Researcher: The target is an HD/PDEase domain-containing protein from the Parcubacteria group, possibly a single domain of it: MNHTPQIKKAIQFAARKHHGQMRIVRGKLPYIVHPFSVAILVAEDGASDDVVTAALLHDTLEDTDTTREEIAKVFNEDVAVLVESVSEIKEKNEHTLSWHERKNEYIALVERASDDALLIAIADKIDNTESRLEEYEQEGESLLKHWGQPNEEYLWFHGEVLKIAEERLPDHRLTKRLAEVHAQEKAISTQ

The starting design is a 65-residue minibinder: DDDDDDDEEEELEEEIEELENLLAFIKKQLKKFKKGSRGSVIAREFLDFVREQLKIVRKMKKRRR

Folding the sequences together gives this model.
């Protein structure tokens, strides 16, 4: 494998931007584990260095003070466009959007995004779903409540992203993996 | 409070614990990848970064004790 200076820079950038943020679900595990996991999912799929970089940065617009302009300047425009394509908006027409409204806007954004951005979104939902499955396995449903919404809202949201993936990339390895973990998520949500 | 030496030492201890947990997570992920794969390369870059941060923070804590 050749040297990847852009990816090394992206790891350092994401780690600095997410410093002090914790993955909600494992106590003292830093948030950076999530972007790291998303990046390796797309990298193992053969994604370009720009896509891997964008995966590492995909929550920086949403969860940190990072701007689109900063990403473009530090990396390049293609990375900035990819990150923007998978970053949810939190306000529209001067109104704060509800959780469900934000996810609808995200679904619409991903639906019209490039295939590369869609792959980042698929990998993102794979990691989120796997995390929820791990938590359920460890401590059952009570640990899941700090995700902030009822389980059926997450099933709906992950299912909508899976629908897009199945329509646009039906034979893709990551689409099949998302379908598998989503089915497991449904199974733990039954009475 | 940021101006208390005890508060600063506690923050360093907490950061070390977080980095140690991160290190363990990355090592566990490395076991899932074939040697030389892109995932393995990225995971090793991340591992090296965390190891360097741990070294820095441990050195800072040692100086304060």
């Amino acid at each position: 494998m050749n040297h990847t200076p852009q990816i090394k820079k992206a790891i350092q950038f994401a780690a600095r931007k997410h410093h002090g943020q914790m993955r909600i679900v494992r106590g003292k595990l830093p948030y950076i584990v999530h972007p790291f996991s998303v990046a390796i999912l797309v990298a193992e799929d053969g994604a370009s260095d720009d896509v891997v970089t964008a995966a590492l940065l995909h929550d920086t617009l949403e969860d940190t003070d990072t701007t689109r302009e900063e990403i473009a300047k530090v990396f390049n425009e293609d990375v900035a466009v990819l990150v923007e394509s998978v970053s949810e908006i939190k306000e529209k027409n001067e109104h704060t959007l509800s959780w469900h409204e934000r996810k609808n806007e995200y679904i619409a954004l991903v639906e019209r995004a490039s295939d590369d951005a869609l792959l980042i979104a698929i990998a993102d939902k794979i990691d989120n779903t796997e995390s929820r499955l791990e938590e359920y396995e460890q401590e059952g449903e009570s640990l899941l409540k700090h995700w902030g919404q009822p389980n059926e809202e997450y099933l709906w949201f992950h299912g909508e992203v899976l629908k897009i993936a199945e329509e646009r990339l039906p034979d893709h390895r990551l689409t099949k993996r998302l379908a598998e973990v989503h089915a497991q998520e449904k199974a733990i949500s039954t009475q | 409070d940021d101006d208390d030496d005890d508060d600063e030492e506690e923050e360093l201890e907490e950061e070390i614990e977080e980095l140690e947990n991160l290190l363990a997570f990355i090592k566990k992920q490395l076991k899932k990848f074939k040697k030389g794969s892109r995932g393995s390369v990225i995971a090793r870059e991340f591992l090296d970064f965390v190891r360097e941060q741990l070294k820095i923070v441990r050195k800072m804590k040692k100086r304060r004790r």

Where does it sit?

Modeller: Its two helices lie over a largely nonpolar, helical patch that includes target I11, I32, V33, F36 and I40. Target M22, K28 and P30 flank one side, and the acidic E44 and D49 flank the other, near the binder's connecting loop. All structures and binding effects here are computed, and none is measured.

Researcher: The first round is G39I, at the start of the binder's second helix. What happens?

Modeller: Predicted binding is essentially unchanged. The glycine's backbone hydrogen bond to target E44 gives way to isoleucine packing against target I40, A43 and E44, and binder S37 also loses its bond to E44. Nonpolar contact may offset the lost bonds. The starting sequence remains the working design.

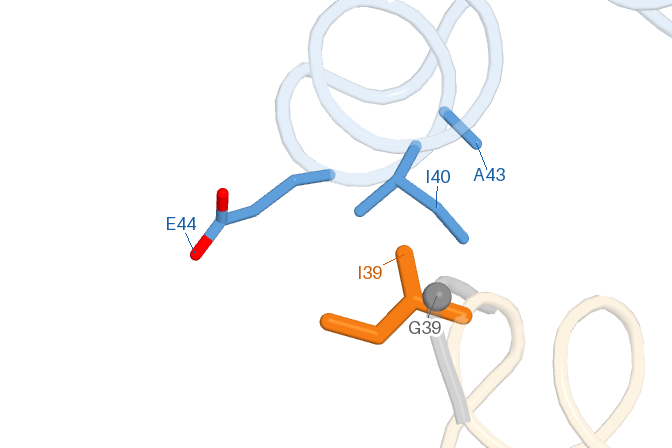
G39I beside target I40, A43 and E44, with the old side chain gray, the new one orange and target residues blue. The close-ups each come from a single predicted structure, whose polar contacts are dashed; the discussion ignores those that don't recur across predictions.

Researcher: What about L22V, in the first helix?

Modeller: It is predicted to boost binding. Leucine rests on target P30 and I32, and valine keeps both while adding V33. Binder F46 gains target I40, although binder F25 and Q29 leave target F36. The shorter, branched side chain may let the helices settle more snugly. L22V enters the working design.

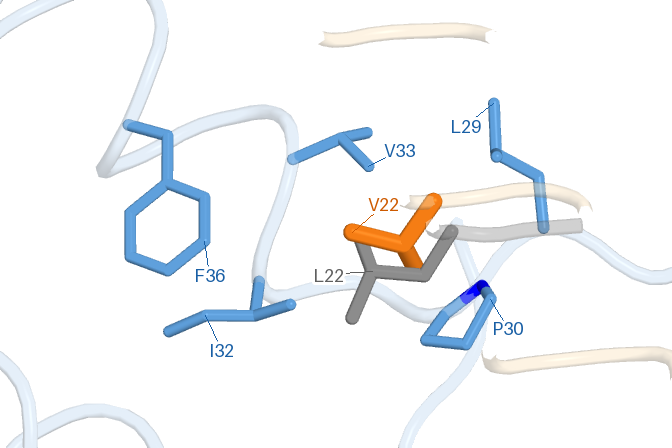
L22V with target L29, P30, I32, V33 and F36.

Researcher: And E18H+F25W, both in that helix?

Modeller: The pair is predicted to diminish binding, so it is dropped. Histidine keeps the glutamate's contacts with target M22, K28 and P30, while tryptophan retains target V33 and trades L29 for F36. Binder N21 loses its hydrogen bond to the target K28 backbone, which may matter, but neither substitution can be singled out.

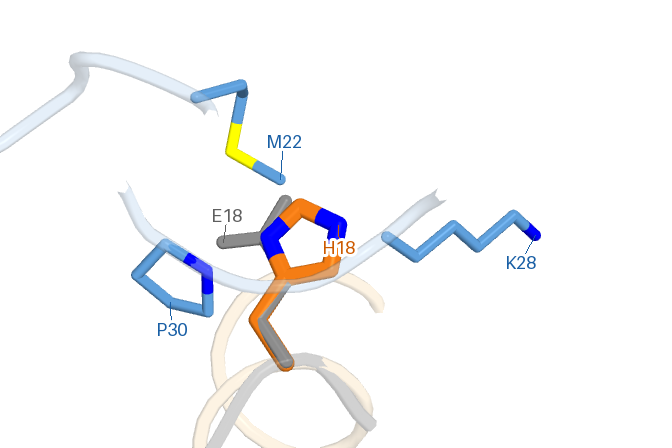
E18H with target M22, K28 and P30.

Researcher: How does G39A fare?

Modeller: Predicted binding diminishes, and glycine stays. Alanine touches target I40 and E44, but the backbone bond to E44 disappears, as do the hydrogen bonds from binder S37 and N21. Perhaps a methyl group disturbs this junction without supplying as much compensating contact as isoleucine.

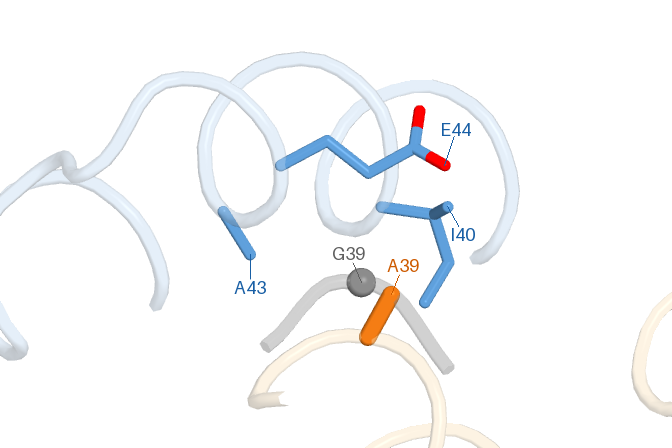
G39A near target I40, A43 and E44.

Researcher: What does F25Y+F46L do, with one substitution in each helix?

Modeller: It is predicted to diminish binding sharply and is set aside. Tyrosine keeps target V33, leaves L29 and hydrogen-bonds to target S37. Binder F46 spans target I11, F36, I40 and L56, whereas leucine reaches only I11 and F36. Poorer filling of this nonpolar patch is plausible, though the tyrosine could also contribute.

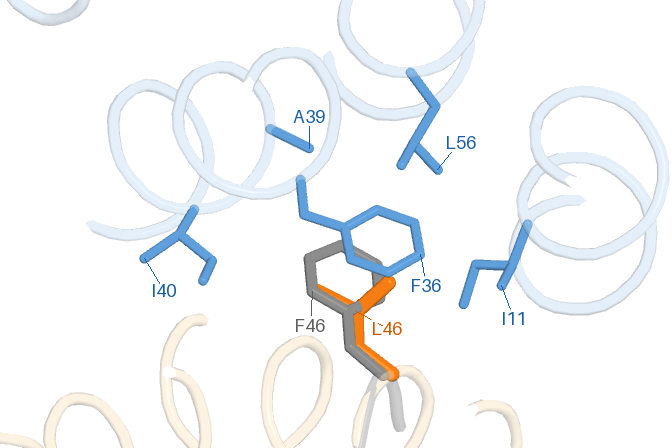
F46L among target I11, F36, A39, I40 and L56.

Researcher: Next is E17G, in the first helix.

Modeller: That is predicted to diminish binding, so E17 stays. The glutamate lies against target K28, a suitable partner for an acid, while glycine makes no lasting contact. Binder N21 loses its hydrogen bond too. Glycine's flexibility may also loosen the helix.

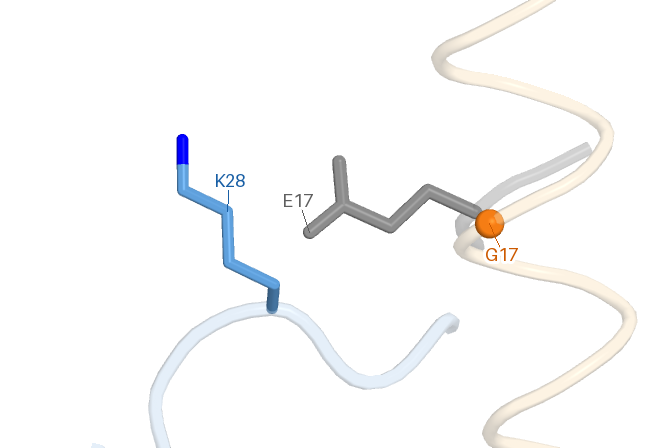
E17G opposite target K28.

Researcher: What comes of N21D+F46L?

Modeller: A large drop in binding is predicted, and neither is kept. Asparagine bonds to the target K28 backbone, but aspartate, lacking a side-chain hydrogen donor, only grazes target L29. Leucine holds target I11, F36 and I40 but misses L56. Both F46L pairs fare badly, which casts suspicion on leucine without isolating it.

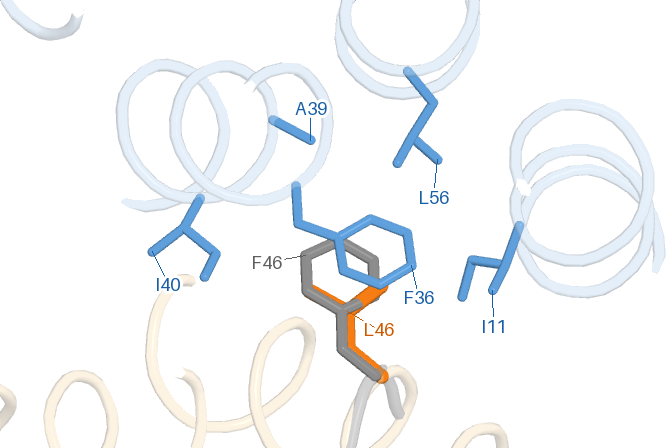
F46L with target I11, F36, A39, I40 and L56.

Researcher: And the neighbouring substitutions R38K+G39S?

Modeller: Together they are predicted to diminish binding greatly, and are discarded. Lysine preserves the arginine's contact with target A43, its bond to the A47 backbone and its salt bridge with D49. Serine bonds to the target I40 backbone in place of glycine's bond to E44. Binder F33 and S37 also let go of target E44, so disruption there may contribute.

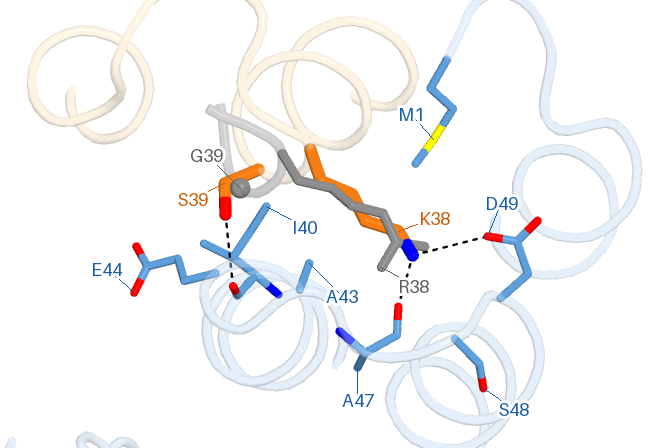
R38K+G39S with target I40, A43, E44, A47 and D49.

Researcher: What about S37Y+F49R, in the loop and second helix?

Modeller: Predicted binding diminishes steeply, so the working design stands. The binder shifts position. Tyrosine gives up the serine's bond to target E44 and lies against target L29, E134 and Q138. Binder F49 covers target I11, Q12 and A15, whereas arginine meets H3, I11 and F36. A charge probably suits that surface poorly, but the two effects are entangled.

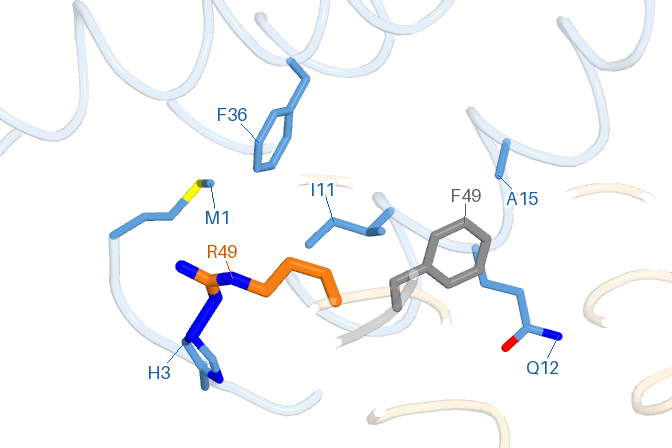
F49R with target H3, I11, Q12, A15 and F36.

Researcher: How about E15Q, in the first helix?

Modeller: It is predicted to diminish binding substantially, and E15 is retained. The glutamate only brushes target H19, and glutamine has no stable partner. Binder E18 loses target M22 and binder V22 loses target I32, but these small changes don't explain so large an effect.

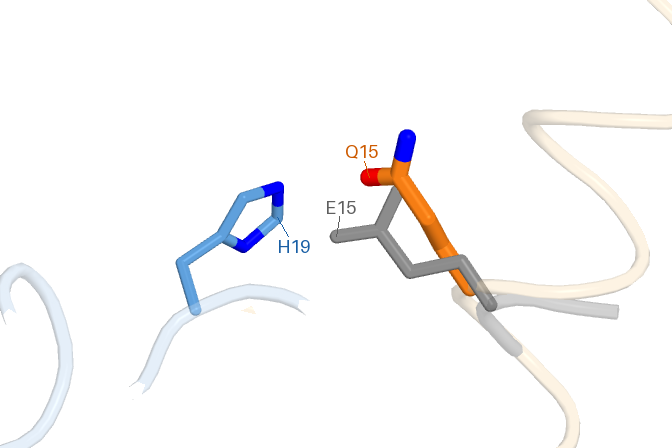
E15Q near target H19.

Researcher: What happens with E14P+S37Y?

Modeller: The prediction is strongly diminished binding, and both are left out. Binder position 14 has no persistent target contact either way, though proline can distort a helix. Tyrosine scarcely reaches target E44, where serine forms a hydrogen bond, and binder G39 and N21 lose their bonds as well. Either substitution could be responsible.

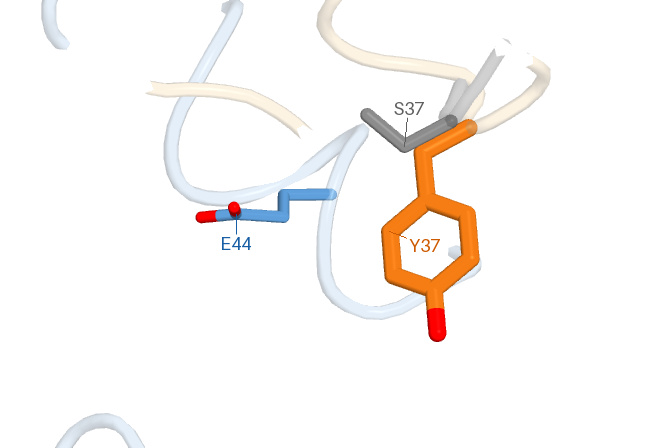
S37Y beside target E44.

Researcher: And K32H, at the end of the first helix?

Modeller: Binding is predicted to diminish, so lysine stays. It makes a glancing contact with target E134 that the shorter, mostly neutral histidine lacks. Lost attraction to that acid is possible, but the contacts offer little evidence.

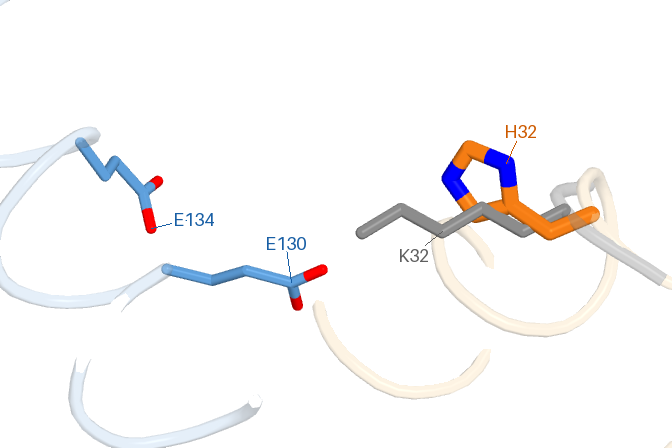
K32H near target E130 and E134.

Researcher: What does Q29L do, a turn earlier?

Modeller: It leaves predicted binding about level and isn't adopted. Glutamine skims target S37, while leucine settles against target I40. Meanwhile binder V22 loses target I32 and binder E45 loses a hydrogen bond to target H3, so gains and losses may cancel.

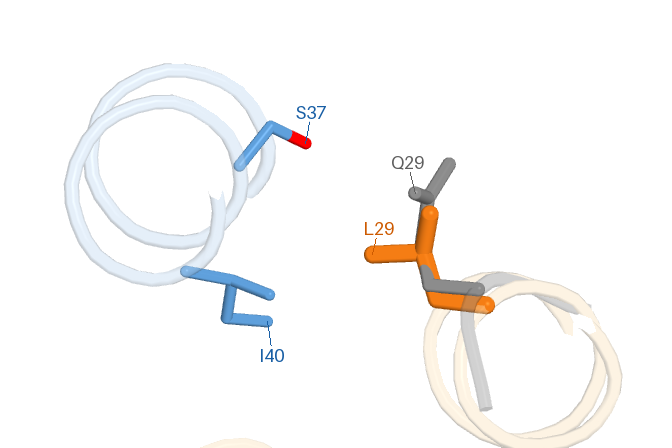
Q29L with target S37 and I40.

Researcher: What about R38K by itself?

Modeller: It is predicted to diminish binding markedly, and R38 remains. Here lysine touches target A43 and G46 but makes neither the A47 backbone bond nor the D49 salt bridge. Arginine's broad guanidinium group may hold both partners more reliably. Still, lysine keeps them alongside G39S and that design also fares badly, so these bonds are not the whole explanation.

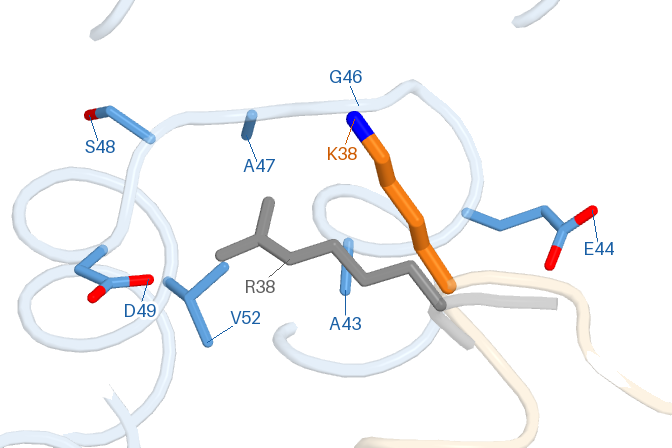
R38K with target A43, G46, A47 and D49.

Researcher: How does F33Y+F49M turn out?

Modeller: Predicted binding holds steady, and the working design is unchanged. In the binder's loop, tyrosine rests on target I40 and E44 just as phenylalanine does. Methionine likewise preserves contact with target I11, Q12 and A15. This suggests that position 49 can manage without a ring if it stays nonpolar.

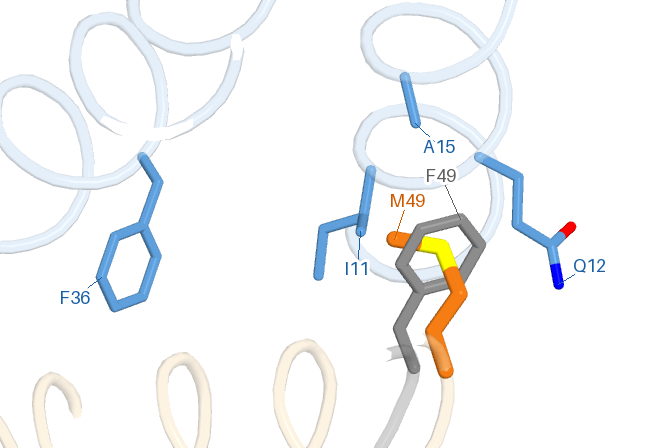
F49M with target I11, Q12, A15 and F36.

Researcher: And N21P, within the first helix?

Modeller: Proline is predicted to diminish binding and isn't carried forward. It cannot replace the asparagine's hydrogen bond to the target K28 backbone and makes only faint contact with target L29. Binder E18 also comes away from target M22. The missing bond and a strained helix are both plausible causes.

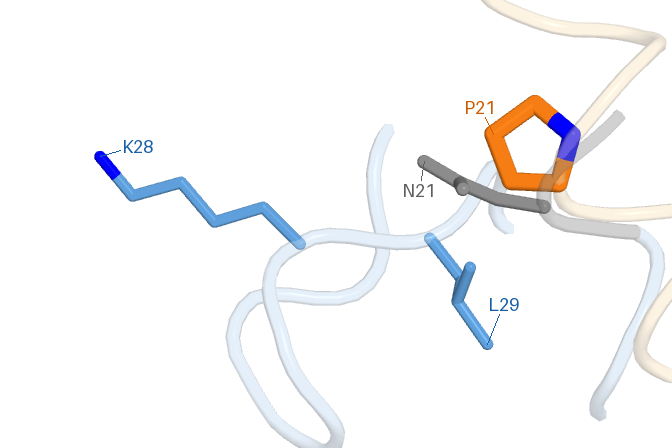
N21P beside target K28 and L29.

Researcher: What about F25W+F46M?

Modeller: This pair is predicted to boost binding, and both join the working design. Binder F25 touches target L29 and V33, whereas the larger tryptophan spreads across target V33, F36, S37 and I40. Methionine keeps target I11, F36 and I40 while giving up L56, so L56 contact appears dispensable. Tryptophan is also part of the unfavorable E18H pair, so it can't take sole credit. Flexible methionine may help accommodate its ring.

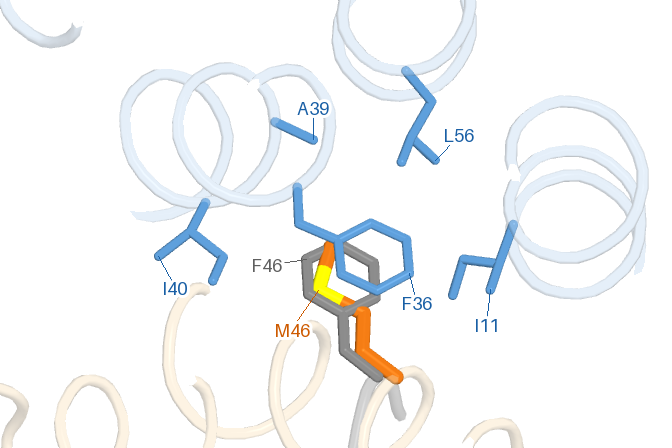
F46M among target I11, F36, A39, I40 and L56.

Researcher: And R38K+V41N, both in the second helix?

Modeller: No appreciable change in binding is predicted, so neither is adopted. Lysine reproduces the arginine's contacts with target A43, A47 and D49. Valine lightly touches target N2, while asparagine lies against target M1. Lysine's tolerance here could come from V41N or from the W25 and M46 background.

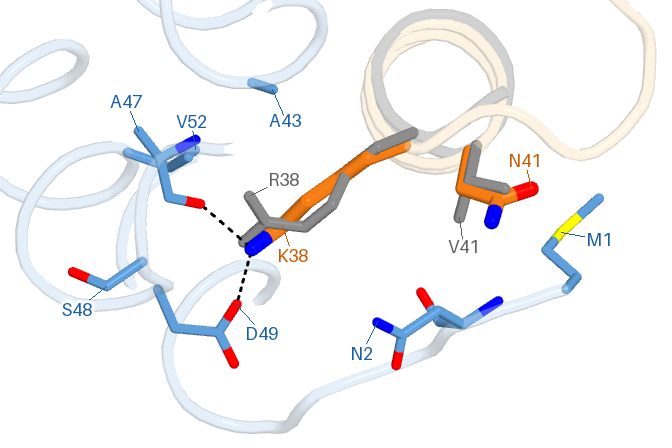
R38K+V41N with target M1, N2, A43, A47 and D49.

Researcher: Which design is best overall?

Modeller: The one carrying L22V+F25W+F46M, which is predicted to boost binding greatly over the start and has a confidently modelled interface: DDDDDDDEEEELEEEIEELENVLAWIKKQLKKFKKGSRGSVIAREMLDFVREQLKIVRKMKKRRR

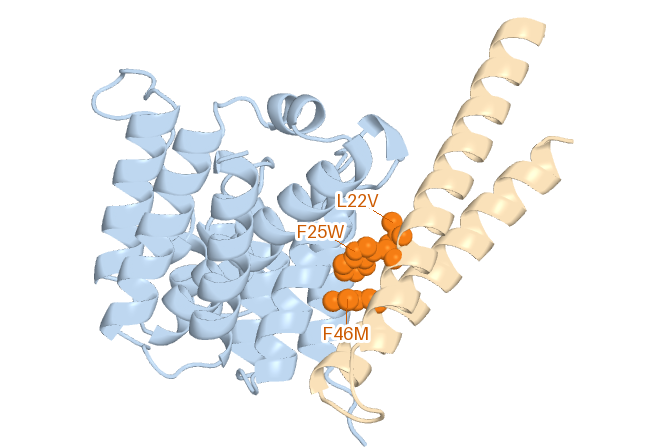
The final complex, with the target pale blue, the binder pale orange and side chains that differ from the start as orange spheres.

Researcher: So what does this target want from a binder?

Modeller: The predictions favor a well-fitted nonpolar centre. That means compact valine at binder position 22 against target P30, I32 and V33, and the pairing of W25 with M46 over target F36 and I40, with M46 also reaching target I11. Binder position 49 suits phenylalanine, or apparently methionine, against target I11, Q12 and A15, and position 33 suits an aromatic ring against target I40 and E44.

They also favor polar anchors on both sides. At one, binder E17 forms a salt bridge with target K28 while N21 bonds to the backbone of target G27 and K28. At the other, binder S37 and the G39 backbone bond to target E44, and R38 engages target A47 and D49. Arginine is the safer choice there, since lysine depends on context.

The predictions argue against glycine at binder 17, proline at 21 and alanine at 39, and against E15Q and K32H despite how little those positions touch the target. Leucine at 46, tyrosine at 37 and arginine at 49 also look unfavorable, though that evidence comes only from paired substitutions.